The starting design is a 123-residue nanobody directed at a type II toxin-antitoxin RelE/ParE family toxin from Gammaproteobacteria. All structures and binding outcomes described here are computed predictions, not measurements.

Target sequence: MSNDDTEYTFKPVNAQALKALRSLPEWVQVAFVHALDSVFYGVDPGMPIVHLTSIGPGVVELKINGRPAYRCVYRSKAPGQVDLLHAFVKTCQGPDKKNMATATSRYKLL

Starting nanobody: QLQLVETGGGLVKPGGSLRLSCVVSGFSVRNSMIAWVRQAPGKELEWVSTIVASFELTYYEDSVRGRFTISTDNAKNTLYLQMSSLKPEDTAVYYCARASGVISPGFSGADPWGQGTQVTVSS

Folding the sequences together gives this model.
């Protein structure tokens, strides 16, 4: 990153995205924000991911596996640009239609 | 060129208060994850608190939770640590650092930027 980063974005897309992240246990919030910070600086997020190309270019899901499992969806088109779209507890096997719809609707705000 | 300059340390009695400042140049505190860490004599570097300003998120090491408050003034590109109810075990050199992934317990170290500011809590 340069000495002047006023053109950069590192934020939740809206208050609802922030609220979704804050609803998770603190250690999960910390792990996801750490991953997002890494992405902002162009560094590997250090956890499993899935590209959500059906939502849009640059949309990625971060994964914390376990019981319970957690997910975090962000959009980044380049280093220096990260928008948090959604975060949630994974409650089902396979596709999570409700949470994907939420992430999709927030992607459209970009 | 990245610089972080800590000020505001000093000698204070137990139960007292102190406000540390960290003036940042070369990057934006608003778009960054920034932490206070400290090192007591003969001890390893210890994480104290982290702020992620644009997410409005703050985190604290358990022994300071409720006594210390981390905040930013984005217009001045400055980070603060308001310390209250200070104890002798808070005695340390305090550093601010861009938190390269260190937000919470299990701190593995961020590189301190600058010389730090000495806080001494003594009766």
């Amino acid at each position: 990153m340069s000495n002047d980063d006023t053109e950069y974005t590192f934020k939740p897309v809206n208050a609802q995205a922030l609220k979704a992240l804050r609803s998770l246990p603190e250690w999960v919030q910390v792990a996801f924000v750490h991953a997002l910070d890494s992405v902002f600086y162009g560094v590997d997020p250090g956890m499993p991911i899935v590209h959500l190309t059906s939502i849009g270019p640059g949309v990625v899901e971060l994964k914390i596996n376990g019981r319970p499992a957690y997910r975090c969806v962000y959009r980044s088109k380049a280093p220096g640009q990260v928008d948090l779209l959604h975060a949630f507890v994974k409650t089902c096997q396979g596709p999570d239609k409700k949470n994907m719809a939420t992430a999709t609707s927030r992607y459209k705000l970009l | 060129q990245l610089q972080l300059v800590e000020t505001g340390g000093g000698l204070v009695k137990p139960g007292g208060s102190l406000r540390l400042s960290c003036v940042v140049s070369g990057f934006s505190v608003r778009n960054s994850m920034i932490a206070w860490v400290r090192q007591a004599p003969g001890k390893e570097l210890e994480w104290v608190s982290t702020i992620v300003a644009s997410f409005e998120l703050t985190y604290y090491e358990d022994s300071v939770r409720g006594r210390f408050t981390i905040s930013t003034d984005n217009a001045k590109n400055t980070l603060y640590l308001q310390m209250s109810s200070l104890k002798p075990e808070d005695t340390a050199v305090y550093y601010c650092a861009r938190a390269s992934g260190v937000i919470s317990p299990g701190f593995s170290g961020a590189d301190p930027w600058g010389q730090g500011t000495q806080v001494t809590v003594s009766s």

Numbering is sequential along each chain, and residues belong to the nanobody unless marked as the target's. In CDR2, Phe55 rests among target Phe10, Lys11, Pro12, Leu21, Leu36 and Leu84, while Leu57 and Tyr59 lie against helical surfaces. Met33 of CDR1 meets target Asp37, CDR3 reaches target Val30, His34 and Tyr41, and framework Arg65 forms a salt bridge with target Glu26. Each mutant is compared with the parent sequence, the best design so far, which is replaced only when predicted binding improves.

## Mutant 1: F55I+L57M

The predicted effect of F55I+L57M is to weaken binding greatly. In the parent sequence, Phe55 fills a largely hydrophobic patch and Leu57 contacts target Leu18 and Arg22. The mutant cannot be placed reliably. Both replacements are nonpolar, suggesting that shape also matters.

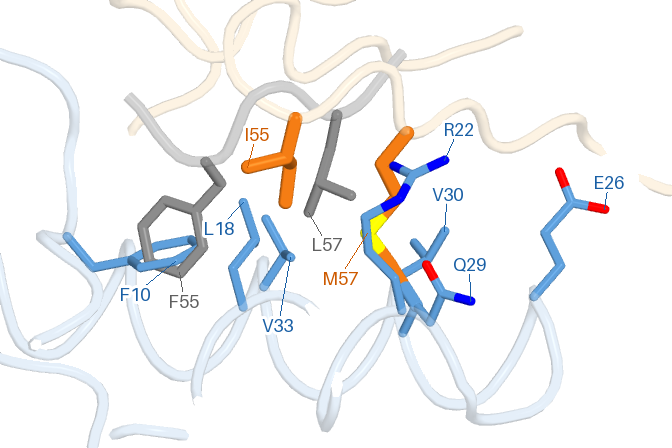
F55I+L57M, with old side chains gray, new ones orange and target residues, including Phe10, Leu18 and Arg22, blue. Throughout, dashed lines are the polar contacts of just the one model drawn; the discussion ignores those that don't recur across predictions.

## Mutant 2: M33Y+G101Y

M33Y+G101Y makes predicted binding much weaker, with no dependable pose. Met33 originally touches target Asp37, and the backbone of CDR3 Gly101 hydrogen-bonds to target His34. Two added rings may crowd this helix.

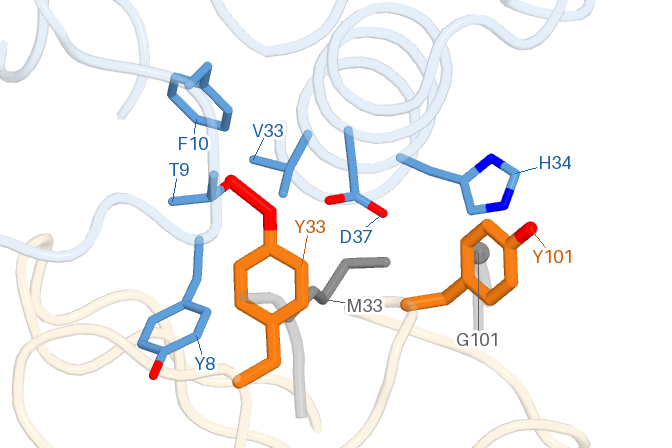
M33Y+G101Y beside target Phe10, Val33, His34 and Asp37.

## Mutant 3: S28A+F55R

The S28A+F55R mutant is dropped, as it is expected to bind far worse. Its placement is uncertain. Ser28 in CDR1 has no steady contact to lose, so a charge in the hydrophobic site of Phe55 is the likelier cause, though it is not isolated.

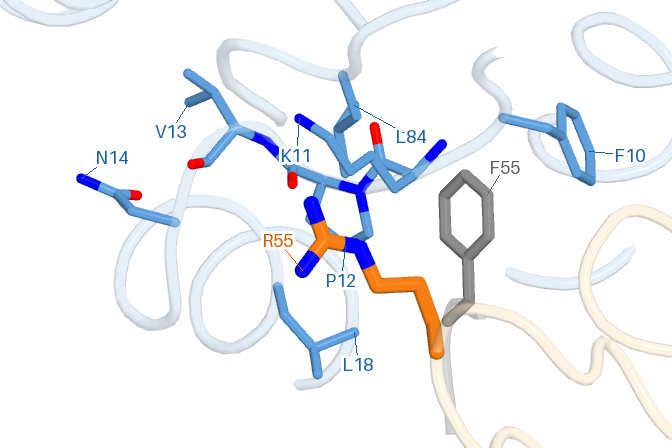
F55R overlaid on the parent pose, near target Phe10, Pro12, Leu18 and Leu84.

## Mutant 4: V102S

With V102S present, the modeled hold on the target loosens. Neither side chain at this CDR3 position makes a lasting contact, but the nanobody shifts and Ile103 leaves target Val30, suggesting an indirect effect.

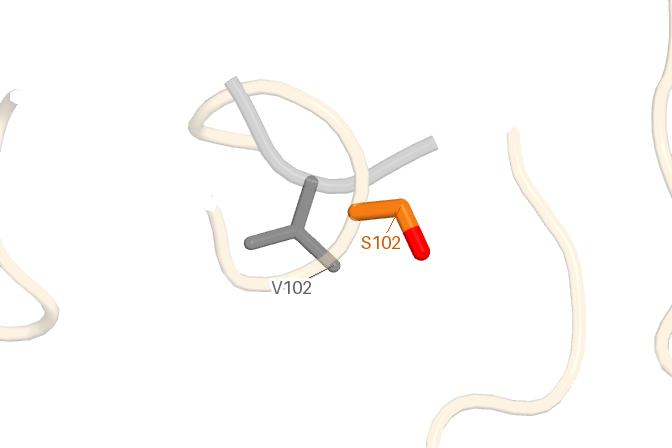
V102S, with the parent overlaid on the mutant pose and no target residue close enough to draw.

## Mutant 5: M33K+I103L

M33K+I103L at the interface is predicted to disfavor binding. Lys33 adds a salt bridge to target Asp37, and Leu103 keeps the CDR3 contact with target Val30. The pose moves, however, separating Tyr59 and Arg65 from target Glu26 and breaking the hydrogen bond to target Gln29. These losses may outweigh new contacts with target Leu18, Val33 and Tyr41.

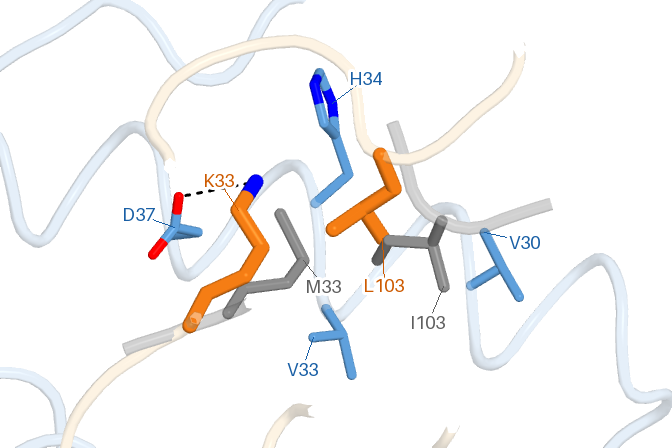
M33K+I103L with target Val30, Val33, His34 and Asp37.

## Mutant 6: L57R+Y59F

Following L57R+Y59F, computed binding is sharply reduced and no reliable complex emerges. Arg57 would bring positive charge near target Arg22, while Phe59 lacks the hydroxyl that probably bonds to target Gln29. Either could contribute.

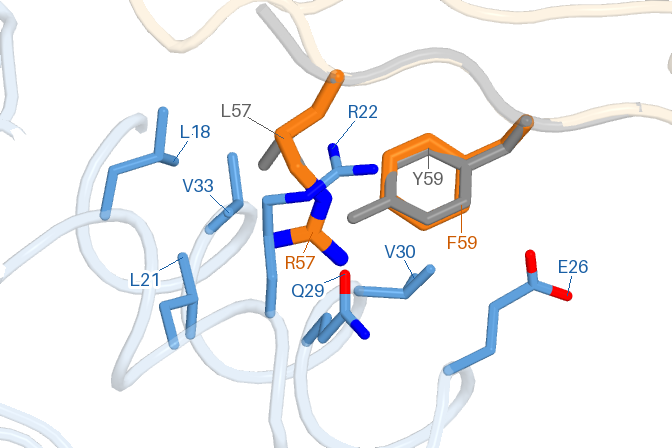
L57R+Y59F on the parent pose, near target Leu18, Arg22, Glu26 and Gln29.

## Mutant 7: V102G

The predicted effect of V102G is to leave binding about as it is. Glycine gains a backbone hydrogen bond to target His34 that valine lacks, perhaps offset by greater loop flexibility. The parent sequence stays.

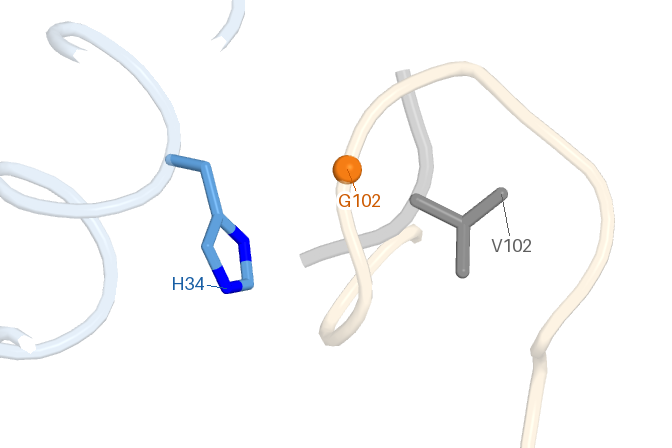
V102G beside target His34.

## Mutant 8: M33I+S108D

M33I+S108D makes little difference to modeled binding and is not retained. Ile33 still touches target Asp37, and CDR3 position 108 remains without a steady partner. New contacts, from Ser28 to target Asp5 and from Val102 to target Val30 and Val33, may balance the loss of the Arg65 salt bridge and of Arg98 packing against target Tyr41.

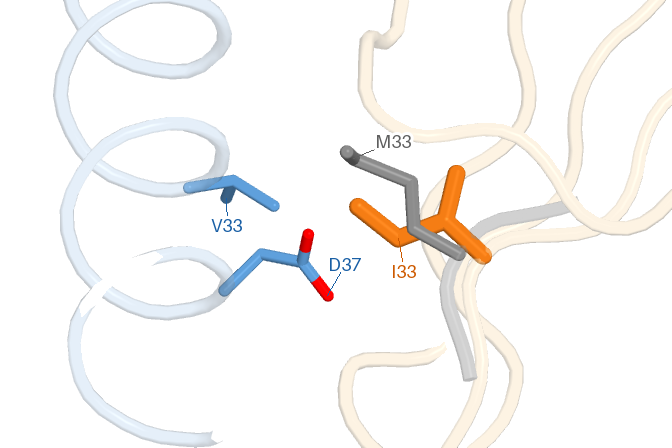
M33I with target Val33 and Asp37.

## Mutant 9: N31Y+S54K

The N31Y+S54K mutant is discarded, with far poorer predicted binding and no settled pose. In the parent sequence, CDR1 Asn31 grazes target Tyr8, Phe10, Phe40 and Tyr41, and CDR2 Ser54 hydrogen-bonds to the backbone of target Phe10. Larger side chains may not fit these sites.

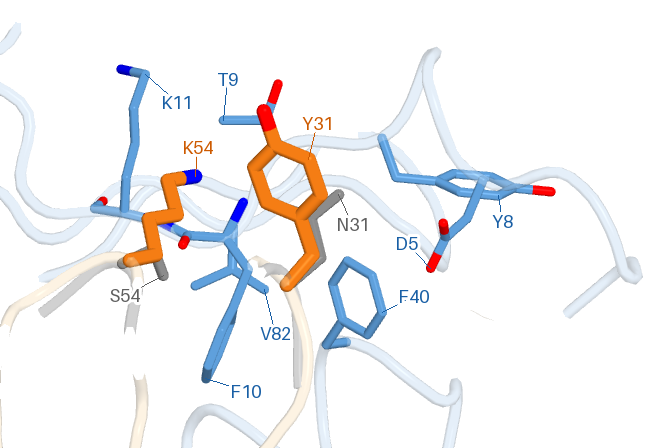
N31Y+S54K on the parent pose, near target Tyr8, Phe10, Lys11 and Phe40.

## Mutant 10: N31D

With N31D present, the hold on the target is expected to loosen greatly. No trustworthy pose is found. Aspartate is close to asparagine in size, which points to negative charge being poorly tolerated near the target's aromatic residues and its Asp5.

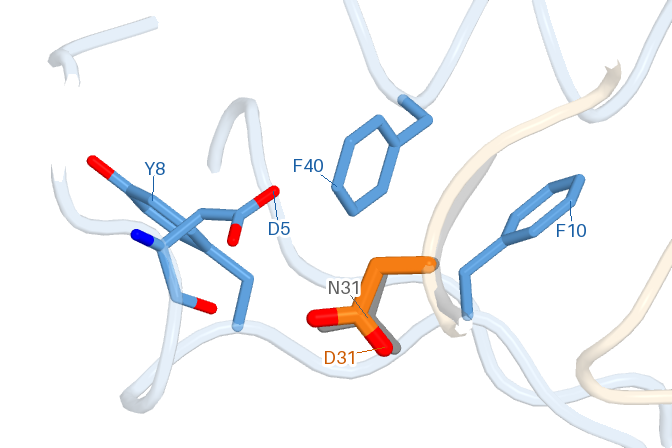
N31D on the parent pose, near target Asp5, Tyr8, Phe10 and Phe40.

## Mutant 11: F55T

F55T within CDR2 strongly disfavors predicted binding and leaves the placement unresolved. This single substitution isolates the importance of Phe55. Threonine is probably too small and polar to cover the patch around target Phe10, Leu21 and Leu84.

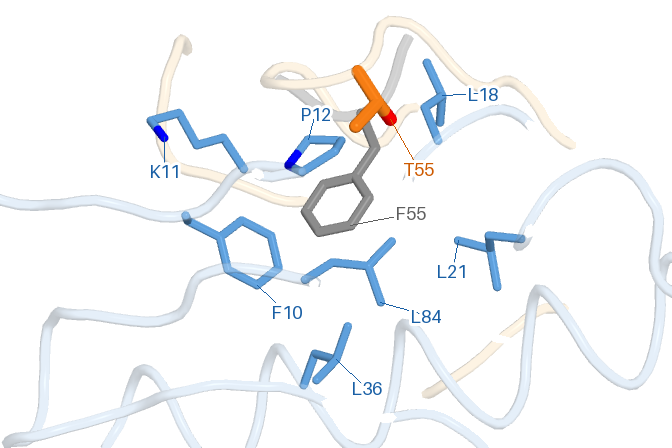
F55T on the parent pose, among target Phe10, Pro12, Leu21, Leu36 and Leu84.

## Mutant 12: M33Y+G101L

Following M33Y+G101L, modeled binding falls steeply, without a credible pose. As in mutant 2, added bulk may obstruct the approach to target His34 and Asp37, but the two positions cannot be separated.

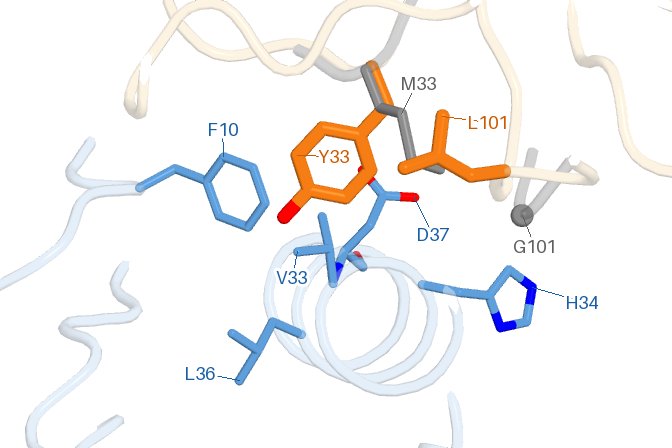
M33Y+G101L on the parent pose, near target Val33, His34 and Asp37.

## Mutant 13: N31S

The computed effect of N31S is to weaken binding. Serine still brushes target Phe10 and Phe40 but no longer reaches target Tyr8 or Tyr41. Even the light contacts of the longer asparagine appear useful.

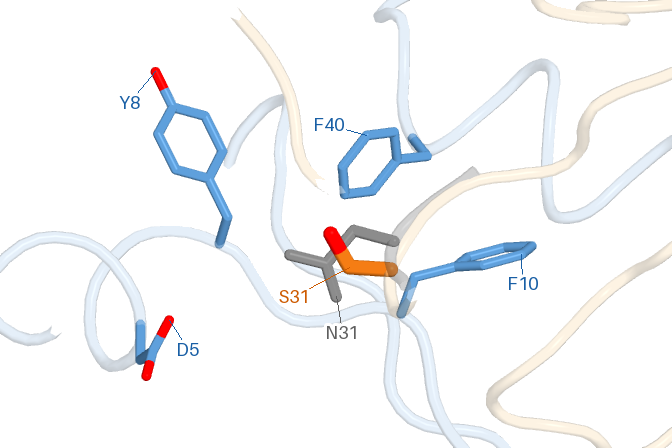
N31S with target Asp5, Tyr8, Phe10 and Phe40.

## Mutant 14: S28H+Y59G

S28H+Y59G makes predicted binding far weaker, and the pose is undetermined. Glycine removes the side chain that lies against target Glu26 and Val30 and bonds to target Gln29. That loss plausibly matters more than replacing the unengaged Ser28, although neither is tested alone.

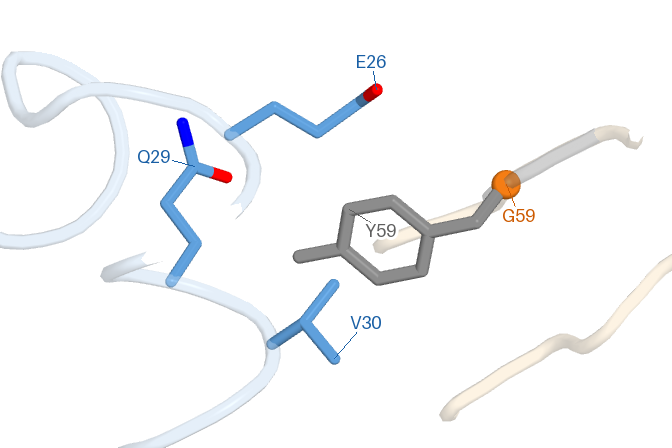
Y59G on the parent pose, near target Glu26, Gln29 and Val30.

## Mutant 15: M33I+V102S

The M33I+V102S mutant is predicted to bind better and becomes the parent sequence. Branched Ile33 keeps the contact with target Asp37 and adds nonpolar packing against target Val33, while position 102 now skims target His34. V102S alone is unfavorable and M33I with S108D is neutral, so the benefit may depend on the combination.

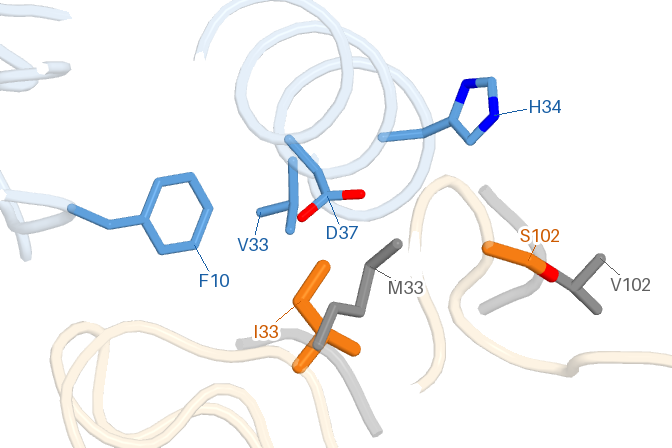
M33I+V102S with target Phe10, Val33, His34 and Asp37.

## Mutant 16: I33F+G101T

With I33F+G101T present, the modeled hold loosens considerably. Phe33 adds target Phe10 to the existing contacts and Thr101 preserves the backbone hydrogen bond to target His34, while Phe55 loses contact with target Leu18. These changes do not readily explain so large a decline.

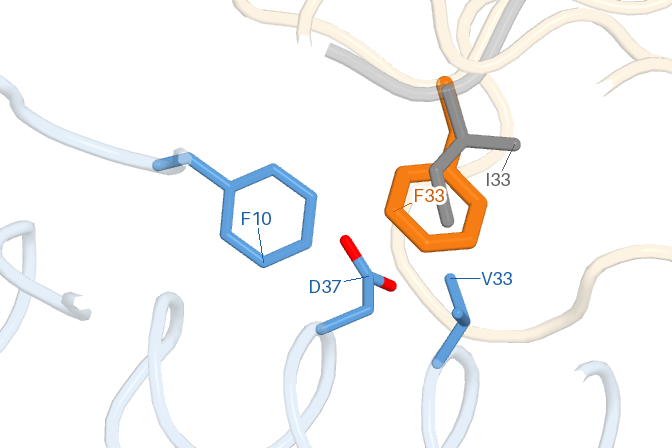
I33F with target Phe10, Val33 and Asp37.

## Mutant 17: L57Q+R98P

L57Q+R98P in CDR2 and CDR3 is predicted to disfavor binding heavily, and no convincing complex forms. In the parent sequence, Leu57 rests on target Arg22 and Arg98 lightly meets target Tyr41. Glutamine may pack less well, and proline may distort the base of CDR3.

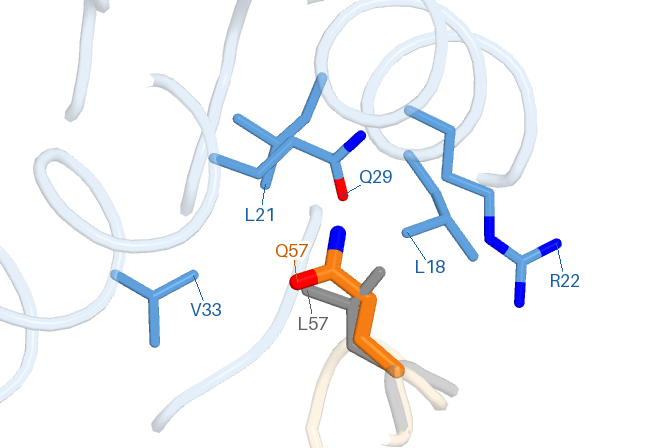
L57Q on the parent pose, near target Leu18, Leu21 and Arg22.

## Mutant 18: I33V+A99G

Following I33V+A99G, predicted binding is greatly enhanced, and both substitutions enter the parent sequence. The nanobody's Val33 retains target Val33 and Asp37, adds target Phe10 and His34, and forms a backbone hydrogen bond to target Asp37. The faint contact of CDR3 position 99 moves from target Asp37 to target His34.

The two smaller residues may let the nanobody settle differently against the helix. In the shifted pose, framework Trp47 meets target Val30 and CDR2 Thr50 hydrogen-bonds to target His34. In exchange, Phe55 leaves target Leu36, and Glu56 and Gly101 lose their backbone bonds to target Arg22 and His34, respectively.

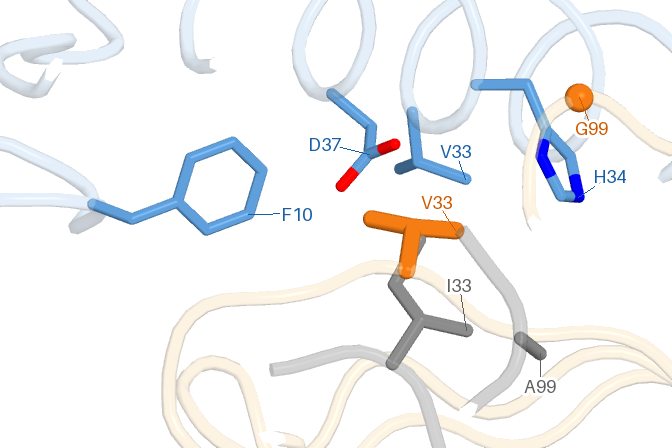
I33V+A99G with target Phe10, Val33, His34 and Asp37.

## Mutant 19: A110F

The predicted effect of A110F is to strengthen binding, and it is retained. Ala110 in CDR3 touches target Val43, whereas Phe110 lies against target His34, a suitable partner for an aromatic ring. Ser100 also gains hydrogen bonds to target Asp37 and contact with target Ser38, so loop rearrangement may contribute.

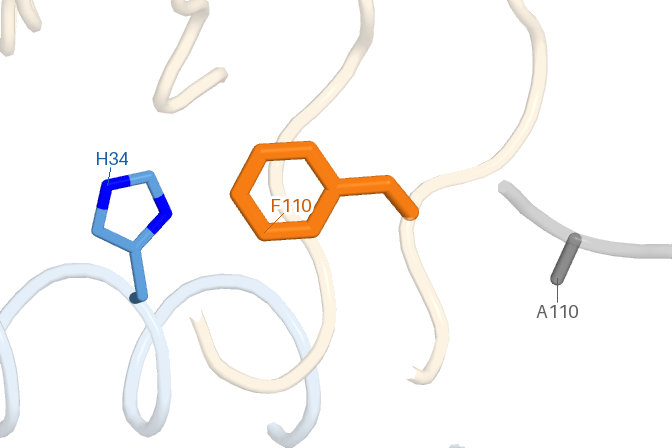
A110F beside target His34, with the parent overlaid on the mutant pose.

## Final design and target preferences

The best design carries M33V+A99G+V102S+A110F. It has a confidently modeled interface and is predicted to bind far better than the starting nanobody.

Final sequence: QLQLVETGGGLVKPGGSLRLSCVVSGFSVRNSVIAWVRQAPGKELEWVSTIVASFELTYYEDSVRGRFTISTDNAKNTLYLQMSSLKPEDTAVYYCARGSGSISPGFSGFDPWGQGTQVTVSS

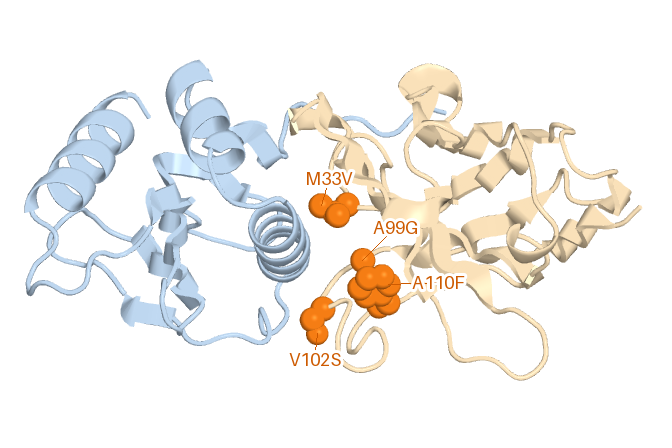
The final complex, with the target pale blue, the nanobody pale orange and side chains that differ from the start as orange spheres.

The predictions favor a CDR2 anchor with aromatic Phe55 in the hydrophobic patch around target Phe10. It is supported by small, hydrogen-bonding Ser54, nonpolar Leu57 and the ring and hydroxyl of Tyr59, although those three are varied only in double mutants. Beside the target's aromatic cluster, neutral Asn31 is preferred to aspartate or serine.

Along the target helix bearing His34 and Asp37, the favored combination is a compact valine at position 33, glycines at 99 and 101, and an aromatic ring at 110, with Thr50 and Ser100 supplying hydrogen bonds. The predictions argue against small polar or charged residues at 55, negative charge at 31, and an aromatic residue at 33 paired with a larger one at 101. An added salt bridge or hydrogen bond does not by itself ensure better predicted binding, so each substitution is best judged across the whole interface.